Q: The target is a tail tape measure chaperone protein from Caudoviricetes, with the sequence: MKKQTKSFSIDLIIDGKKRKFTKKGVKVKTMRSILKYYRDMEEMTEAMARGEKVDDLAVLDSMIVLLVEIFEMPEVTFEAIENSIELEDISTILENILGTIMGVDESKEA

The starting nanobody binder is: EVQLVESGGGLVQPGGSLTLSCAASGFTFSLLFMAWYRQAPGKKRELVAGVLLMRFTYYMDSVKGRFTISRDNAKNSVYLQMNSLRAEDTAVYYCAAKPLGSRNSRKLYWGQGTLVTVSS

Modelled complex:
């Protein structure tokens, strides 16, 4: 039987209106971007463990850039994400999308 | 305004288990990093385990395989499951957090601590 590819979505405000963008699967290029993001965040975690300075802007930008690269759609831009997603929600939104792509977060436990 | 409250400390025999909990309140942004530190008498405070964002974990070498850090964003909480406890794990355990966007990128917010004693 063929593997079922799960879809994932992001809601953005485009021209004052809420729009949902849905995608299935990712290309090798996108997987490379995800793995680089993981490597960068793992390095940052090690830096924090050593008591070193962490660049919050770099963390924020990395999440936004990765979302742009995952969706690969003209409407899903850095600016659209910045203007649509609340600061408190962006890491959760990204983690849910990554969980769907990677298959790690498929069950919801009570 | 910002508050971290630990619980779950106590007296336990070697080889036993405890779960520490920390509830965070007063934060308006996602917490970038949450962690457990510990301080034994006469020693410097040391990082035991940490989690960046929701998935990137760190453990000090002596606790790897015995301790597990986890976050529950719905409850705004972080946990430390401590198994196979040893006498050297005796310390006051502190919850710490760094919100995204703090002015000082090294600044952590701290709880008051919870005492863990491992003794026969």
């Amino acid at each position: 039987m063929k593997k079922q590819t799960k879809s994932f979505s992001i809601d953005l405000i485009i021209d004052g209106k809420k729009r949902k963008f849905t995608k299935k699967g990712v290309k090798v290029k996108t997987m490379r971007s995800i793995l680089k993001y993981y490597r960068d965040m793992e390095e940052m975690t090690e830096a924090m463990a050593r008591g070193e300075k962490v660049d919050d802007l770099a963390v924020l930008d990395s999440m936004i850039v990765l979302l742009v690269e995952i969706f690969e759609m003209p409407e899903v831009t850095f600016e659209a994400i910045e203007n649509s997603i609340e600061l408190e929600d962006i890491s959760t939104i990204l983690e849910n999308i990554l969980g769907t792509i990677m298959g790690v977060d498929e069950s919801k436990e009570a | 305004e910002v508050q971290l409250v630990e619980s779950g400390g106590g007296l336990v025999q070697p080889g036993g288990s405890l779960t520490l909990s920390c509830a965070a309140s007063g934060f308006t942004f996602s917490l970038l990093f949450m962690a457990w530190y510990r301080q034994a008498p006469g020693k410097k405070r040391e990082l035991v385990a940490g989690v960046l964002l929701m998935r990137f974990t760190y453990y000090m070498d002596s606790v790897k395989g015995r301790f597990t850090i986890s976050r529950d964003n719905a409850k705004n909480s972080v946990y430390l499951q401590m198994n196979s406890l040893r006498a050297e794990d005796t310390a006051v355990y502190y919850c710490a957090a760094k919100p995204l966007g703090s002015r000082n990128s090294r600044k952590l917010y701290w709880g008051q601590g919870t005492l863990v004693t491992v003794s026969s």

A: Every structure described here, and every gain, loss or lack of change in binding, is computed rather than measured.

Q: With each chain numbered sequentially, tell me whether L52R+R55F+S105T affects how the binder binds the target.

A: Binder Leu52 rests on target Met41, Met44 and Thr45, Arg55 touches target Tyr38 and forms a salt bridge with Glu95, and Ser105 grazes target Lys53. The mutant is predicted to bind far more weakly, with no reliable placement on the target. A charge in Leu52's largely nonpolar surroundings may be responsible, though the substitutions are not separated here. The starting design stays as the template.

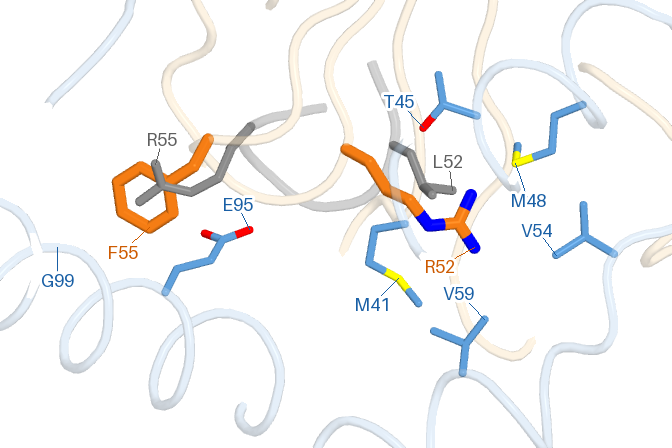
L52R and R55F are shown with old side chains in gray, new ones in orange, and target residues, including Met41, Thr45 and Glu95, in blue. The close-ups each come from a single predicted structure, whose polar contacts are dashed; the discussion ignores those that don't recur across predictions.

Q: What is the expected binding outcome of M54E+R55I+Y58M?

A: In the binder's CDR2 loop, Met54 touches target Thr92 and Glu95, Arg55 pairs with that glutamate, and Tyr58 meets target Ala49. Binding is expected to diminish. Met58 reaches target Thr45, Glu46 and Ala49, but Ile55 makes only faint contact and Glu54 sits near Glu95. Trading attraction for repulsion there plausibly outweighs the added packing.

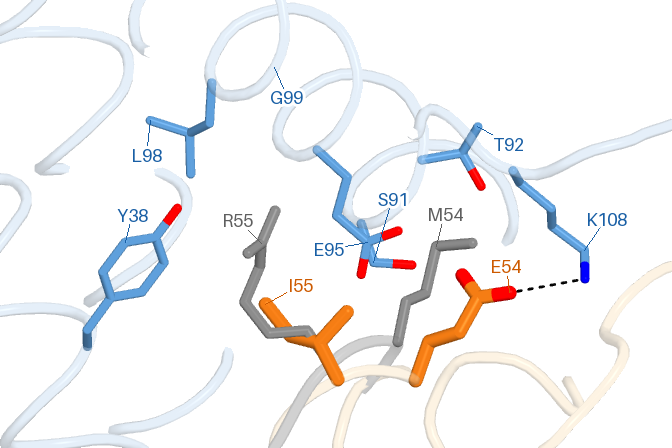
M54E and R55I are shown near target Tyr38, Thr92 and Glu95.

Q: What verdict would you give L52S for binding the target?

A: This changes only the leucine lying against target Met41, Met44 and Thr45. The verdict is very unfavourable: predicted binding drops sharply, and no dependable pose emerges. Serine is probably too small and polar to cover this methionine-rich helical surface.

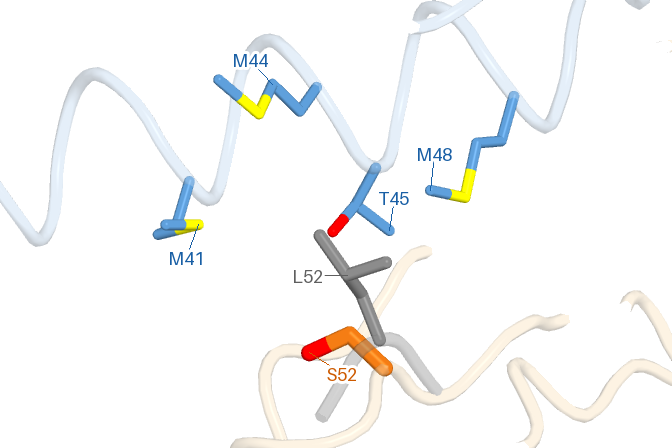
L52S is shown with target Met41, Met44, Thr45 and Met48.

Q: Tell me whether M54P affects binding.

A: It removes the methionine touching target Thr92 and Glu95, and predicted binding hardly moves. Pro54 meets target Met63, Ser91 and Glu95, while binder Leu53 shifts from Met63 to Ser91 and binder Ser30 loses its hydrogen bond to target Glu88. The gains and losses may cancel, and the template stays.

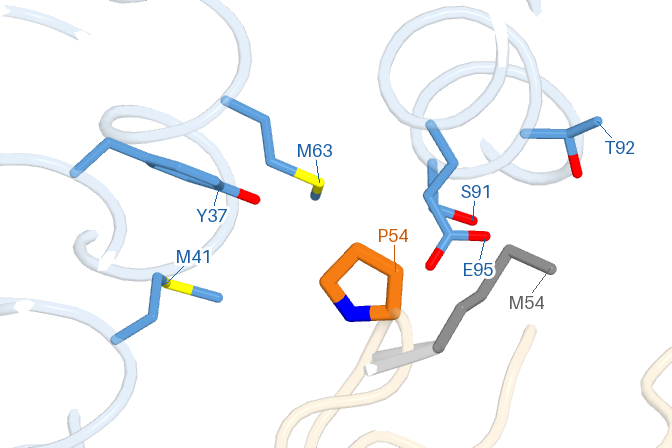
M54P is shown with target Met63, Ser91, Thr92 and Glu95.

Q: What outcome is expected for M54Y?

A: Tyrosine replaces the same methionine beside target Thr92 and Glu95, and the prediction is weaker binding. Tyr54 hydrogen-bonds to target Ser91 and Thr92, but binder Leu53 and Arg55 lose their packing against target Met63 and Glu95, respectively. The bulky ring may make its bonds at its neighbours' expense.

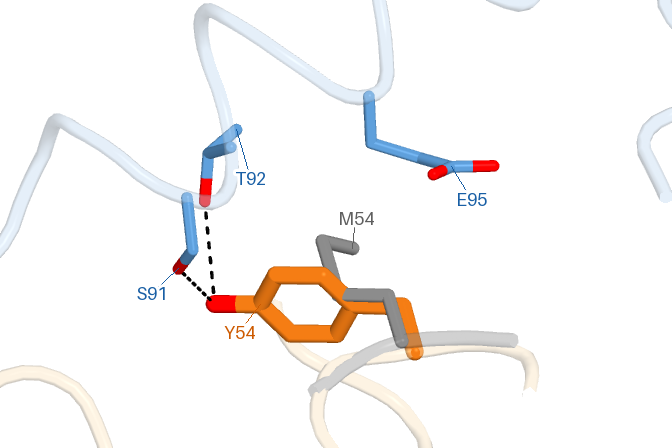
M54Y is shown beside target Ser91, Thr92 and Glu95.

Q: What is your verdict on L53G?

A: Binder Leu53 nestles against target Val59 and Met63. The substitution is strongly unfavourable, with much weaker computed binding and no settled pose. Glycine removes the hydrophobic side chain and may also loosen CDR2.

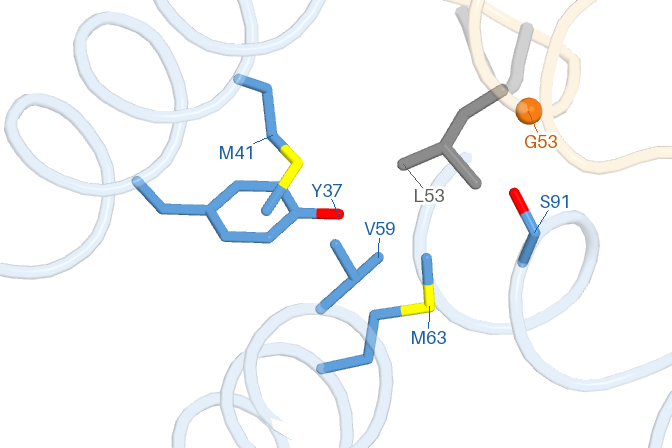
L53G is shown with target residues including Val59 and Met63.

Q: Does S105N affect how the binder binds?

A: Binder Ser105, in CDR3, only brushes target Lys53. The predictions show no clear effect. Asparagine makes the same glancing contact, so this position probably contributes little, and the template keeps serine.

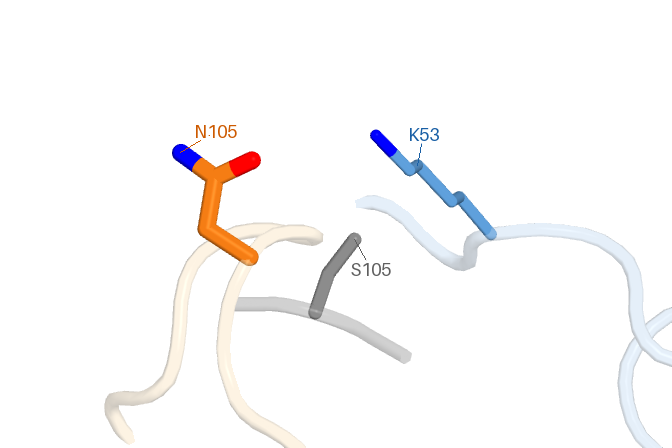
S105N is shown near target Lys53, with the old binder laid onto the new pose.

Q: What is the expected outcome of L32Y+L52N+F56M?

A: Binder Leu32 touches target Val59, Leu52 covers the patch around target Met44, and Phe56 lies against target Tyr37, Tyr38, Met41 and Glu42. Greatly diminished binding is expected, and the mutant cannot be placed with confidence. A polar residue at 52 could be enough, as L52S suggests, so the effects of the other two remain unclear.

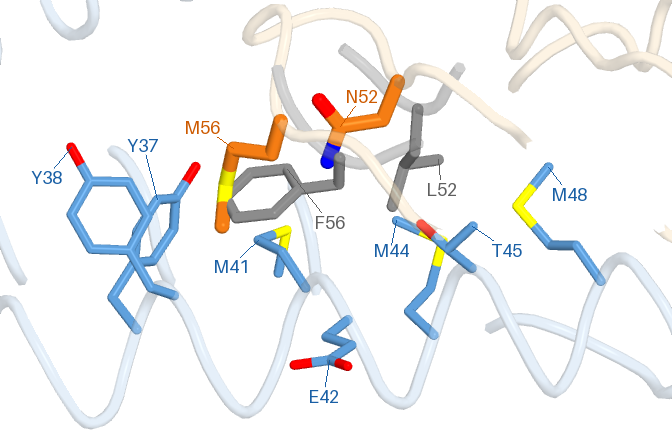
F56M and L52N are shown with target Tyr37, Tyr38, Met41 and Met44.

Q: How would you judge L100A+G101R+R106S?

A: In the binder's CDR3, Leu100 contacts target Asp56 and Leu87, the Gly101 backbone hydrogen-bonds to Asp56, and Arg106 skims target Gly51 and Lys53. The mutant is unfavourable; modelled binding goes down. Shortening Leu100 may cost useful packing, but the pose is too uncertain to show a cause.

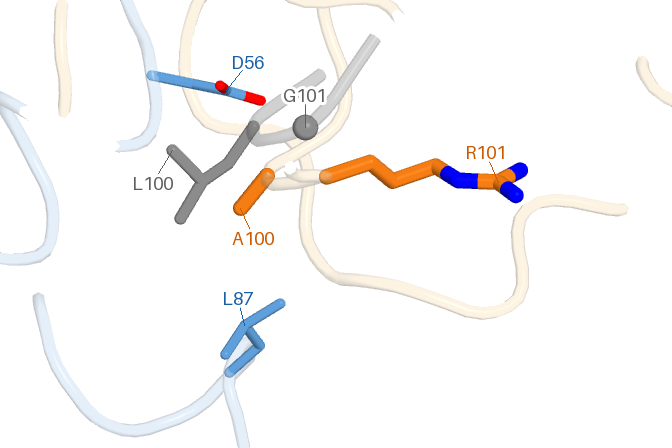
L100A and G101R are shown with target Asp56 and Leu87.

Q: Tell me whether R55N alone affects binding.

A: Binder Arg55 leans on target Tyr38 and forms the salt bridge to Glu95. The change seems to matter: predicted binding weakens, and no trustworthy pose remains. Asparagine is short and neutral, so it presumably replaces neither arginine's reach nor its charge.

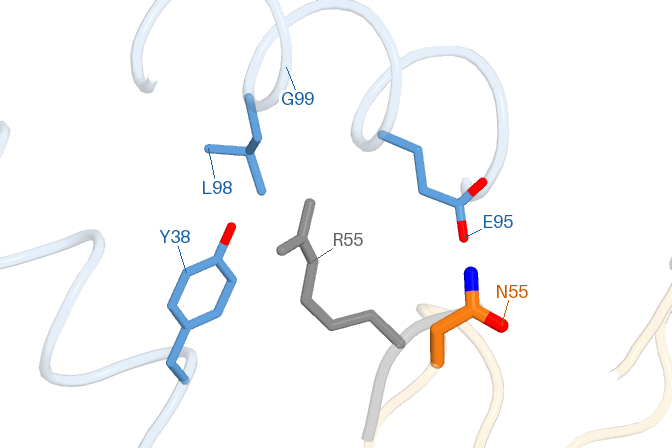
R55N is shown with target residues including Tyr38 and Glu95.

Q: What should I expect from F33W+R55G+G101L?

A: Binder Phe33 sits on target Met48, Arg55 pairs with target Glu95, and Gly101 bonds through its backbone to target Asp56. Binding is expected to fall. Trp33 covers target Met48 and Ala49, and Leu101 meets target Asp56 and Leu60, but Gly55 has no lasting contact and binder Lys98 loses its salt bridge to Asp56. The lost charge pairs may outweigh the new packing.

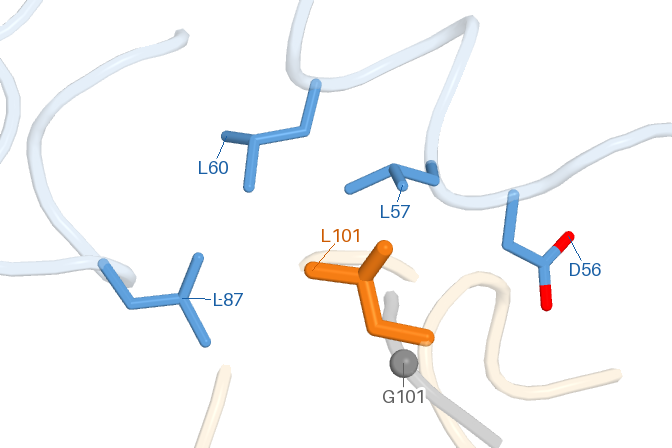
G101L is shown with target Asp56, Leu57, Leu60 and Leu87.

Q: What verdict would you give S30D?

A: Binder Ser30, in CDR1, touches target Glu88 and hydrogen-bonds to its backbone. The verdict is neutral; computed binding is about flat. Asp30 still touches Glu88 and bonds to target Ser91 instead, apparently an even exchange, which is not carried forward.

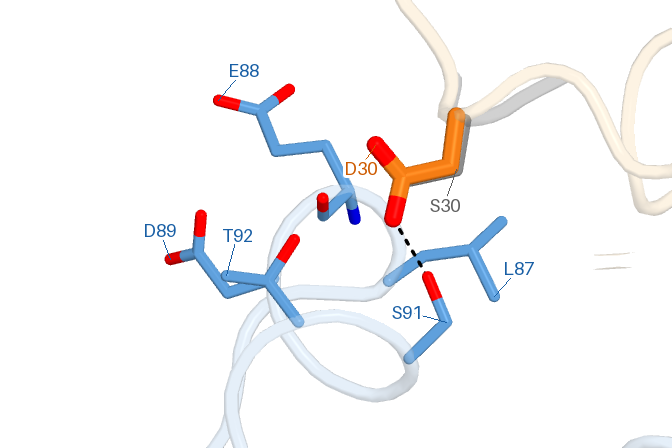
S30D is shown with target residues including Glu88 and Ser91.

Q: Does Y58R make a difference to binding?

A: Binder Tyr58 rests against target Ala49, and replacing it is predicted to weaken binding. Arg58 gains a salt bridge with target Glu46 but leaves Ala49, while binder Arg55 and Leu100 lose packing on target Glu95 and Asp56, respectively. The new charge pair may not repay those losses, even with extra contact at target Met48.

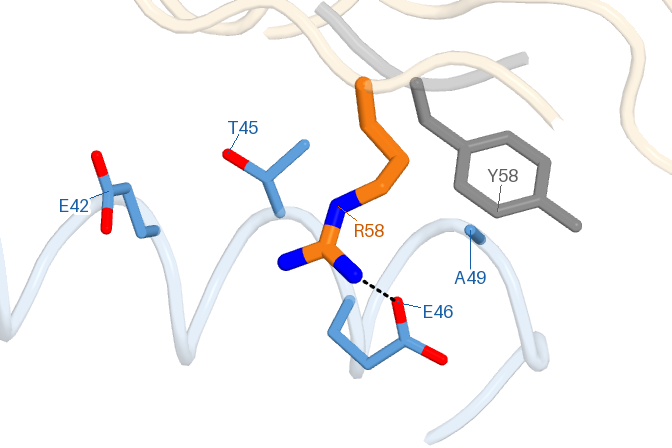
Y58R is shown with target Glu42, Thr45, Glu46 and Ala49.

Q: What is the expected binding outcome of K98R+G101L+R106D?

A: Binder Lys98 and Gly101 hold target Asp56 by a salt bridge and a backbone hydrogen bond, while Arg106 hardly reaches target Gly51 and Lys53. Improved binding is predicted, and this mutant becomes the template. Both links to Asp56 survive, Leu101 adds packing against target Asp56, Leu57 and Leu60, and Asp106 forms a salt bridge with Lys53. Binder Leu31 takes over target Leu87 from binder Phe29 and Leu100. Hydrophobic coverage and better charge matching may both help, but no single substitution can take the credit, and G101L also appears in a mutant predicted to be weaker.

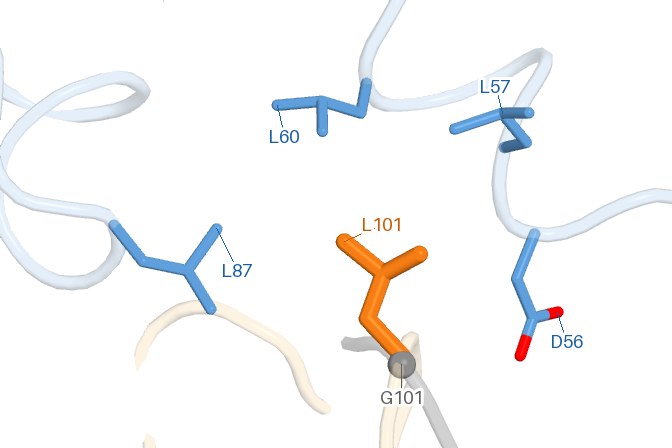
G101L is shown among target Asp56, Leu57, Leu60 and Leu87.

Q: What is the verdict on L31W+R55V+L100W in this template?

A: Binder Leu31 touches target Leu87, Arg55 engages target Tyr38 and Glu95, and Leu100 meets target Met48, Asp56 and Val59. It is neutral; predicted binding stays about level, and the template is unchanged. Trp31 has no stable contact and Val55 touches Glu95 without a salt bridge, whereas Trp100 spreads over target Asp56, Val59, Leu60, Met63 and Leu87. That broad packing may offset the losses, which include some of binder Leu101's contacts.

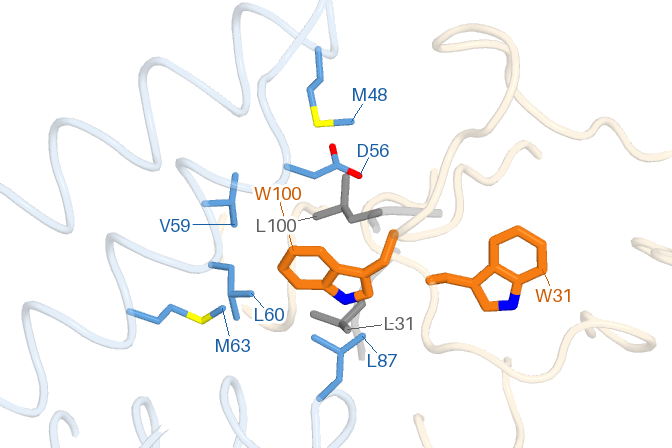
L100W and L31W are shown with target Asp56, Val59, Leu60, Met63 and Leu87.

Q: Tell me whether L32S affects binding.

A: Binder Leu32 touches target Val59 in the starting design but has no persistent target contact in the template. The substitution seems to matter greatly: predicted binding is much stronger, and this mutant becomes the template. Ser32 makes no lasting contact either, and the only gain is a hydrogen bond from the backbone of binder Ser30 to target Ser91. The contacts do not explain so large an effect, though a smaller residue might let CDR1 settle more comfortably.

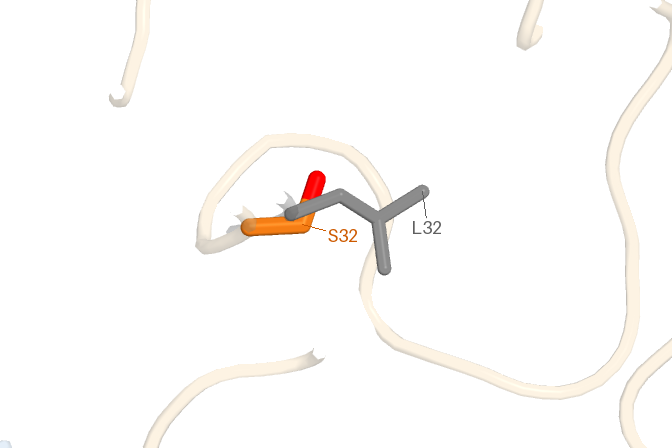
L32S is shown with no target residue close enough to be drawn.

Q: What outcome do you expect for F56Q?

A: Binder Phe56 now lies against target Tyr37, Tyr38, Met41 and Thr45. Diminished binding is predicted. Gln56 keeps only Met41, which suggests that a flexible polar amide cannot stand in for the ring against these tyrosines.

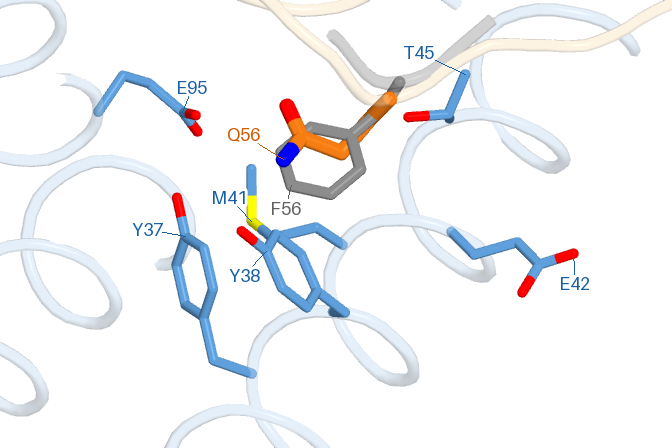
F56Q is shown with target Tyr37, Tyr38, Met41 and Thr45.

Q: What verdict would you give M54R?

A: In the template, binder Met54 touches target Glu95. The verdict is neutral; modelled binding is essentially flat, so methionine stays. Arg54 keeps that contact and hydrogen-bonds to target Asn96, but forms no salt bridge with Glu95, which may be why its charge brings no clear benefit.

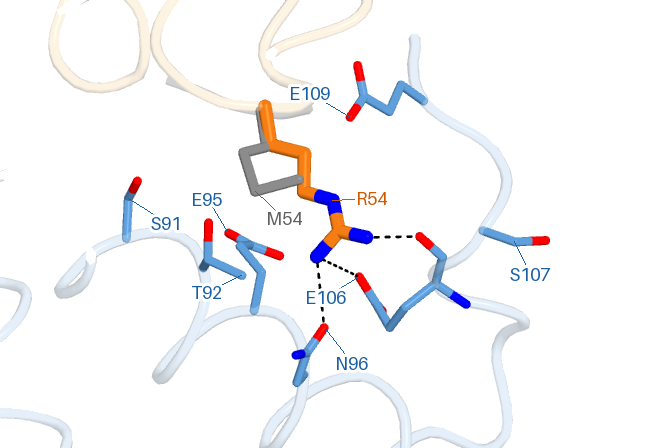
M54R is shown with target residues including Glu95 and Asn96.

Q: Which design ranks highest overall?

A: It is the one carrying L32S+K98R+G101L+R106D, which has a confidently modelled interface and is predicted to bind far better than the start. In its model, binder Arg98 rests on target Met48 and Asp106 on target Lys53, without their earlier salt bridges, so those charge pairs are uncertain.

Its sequence is: EVQLVESGGGLVQPGGSLTLSCAASGFTFSLSFMAWYRQAPGKKRELVAGVLLMRFTYYMDSVKGRFTISRDNAKNSVYLQMNSLRAEDTAVYYCAARPLLSRNSDKLYWGQGTLVTVSS

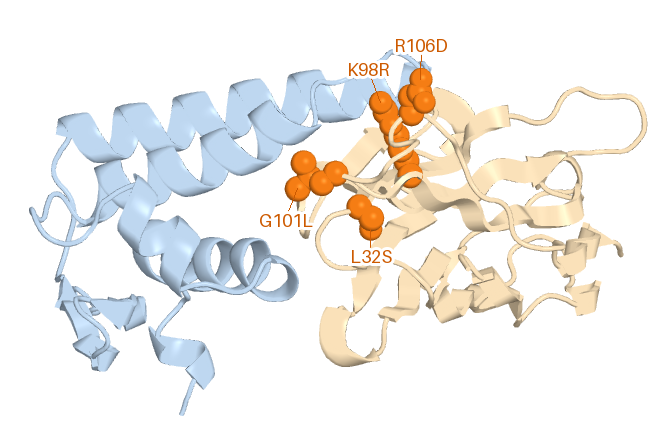
The whole final complex is shown with the target in pale blue, the binder in pale orange, and side chains that differ from the start as orange spheres.

Q: What does this target want from a binder?

A: The predictions favour a hydrophobic CDR2 against the target's helices: binder Leu52 on target Met41, Thr45 and Met48, Leu53 on target Met63, and an aromatic Phe56 against target Tyr37 and Tyr38. Beside these, they favour a long, positive Arg55 facing target Glu95 and Tyr58 over target Ala49. In the binder's CDR1 they strongly prefer serine to leucine at 32, at least alongside Arg98, Leu101 and Asp106. Those CDR3 residues are favoured as a set, with Leu100 and Leu101 covering the region around target Asp56, Leu57 and Val59.

The predictions argue against polar residues at binder positions 52 and 56, glycine at 53, tyrosine at 54 and arginine at 58. Replacing Arg55 goes with weaker predicted binding in every mutant except the one that also carries Trp31 and Trp100. Binder positions 30, 54 and 105 accept some changes without gain, and a new hydrogen bond or salt bridge seems a poor trade when it disturbs existing packing.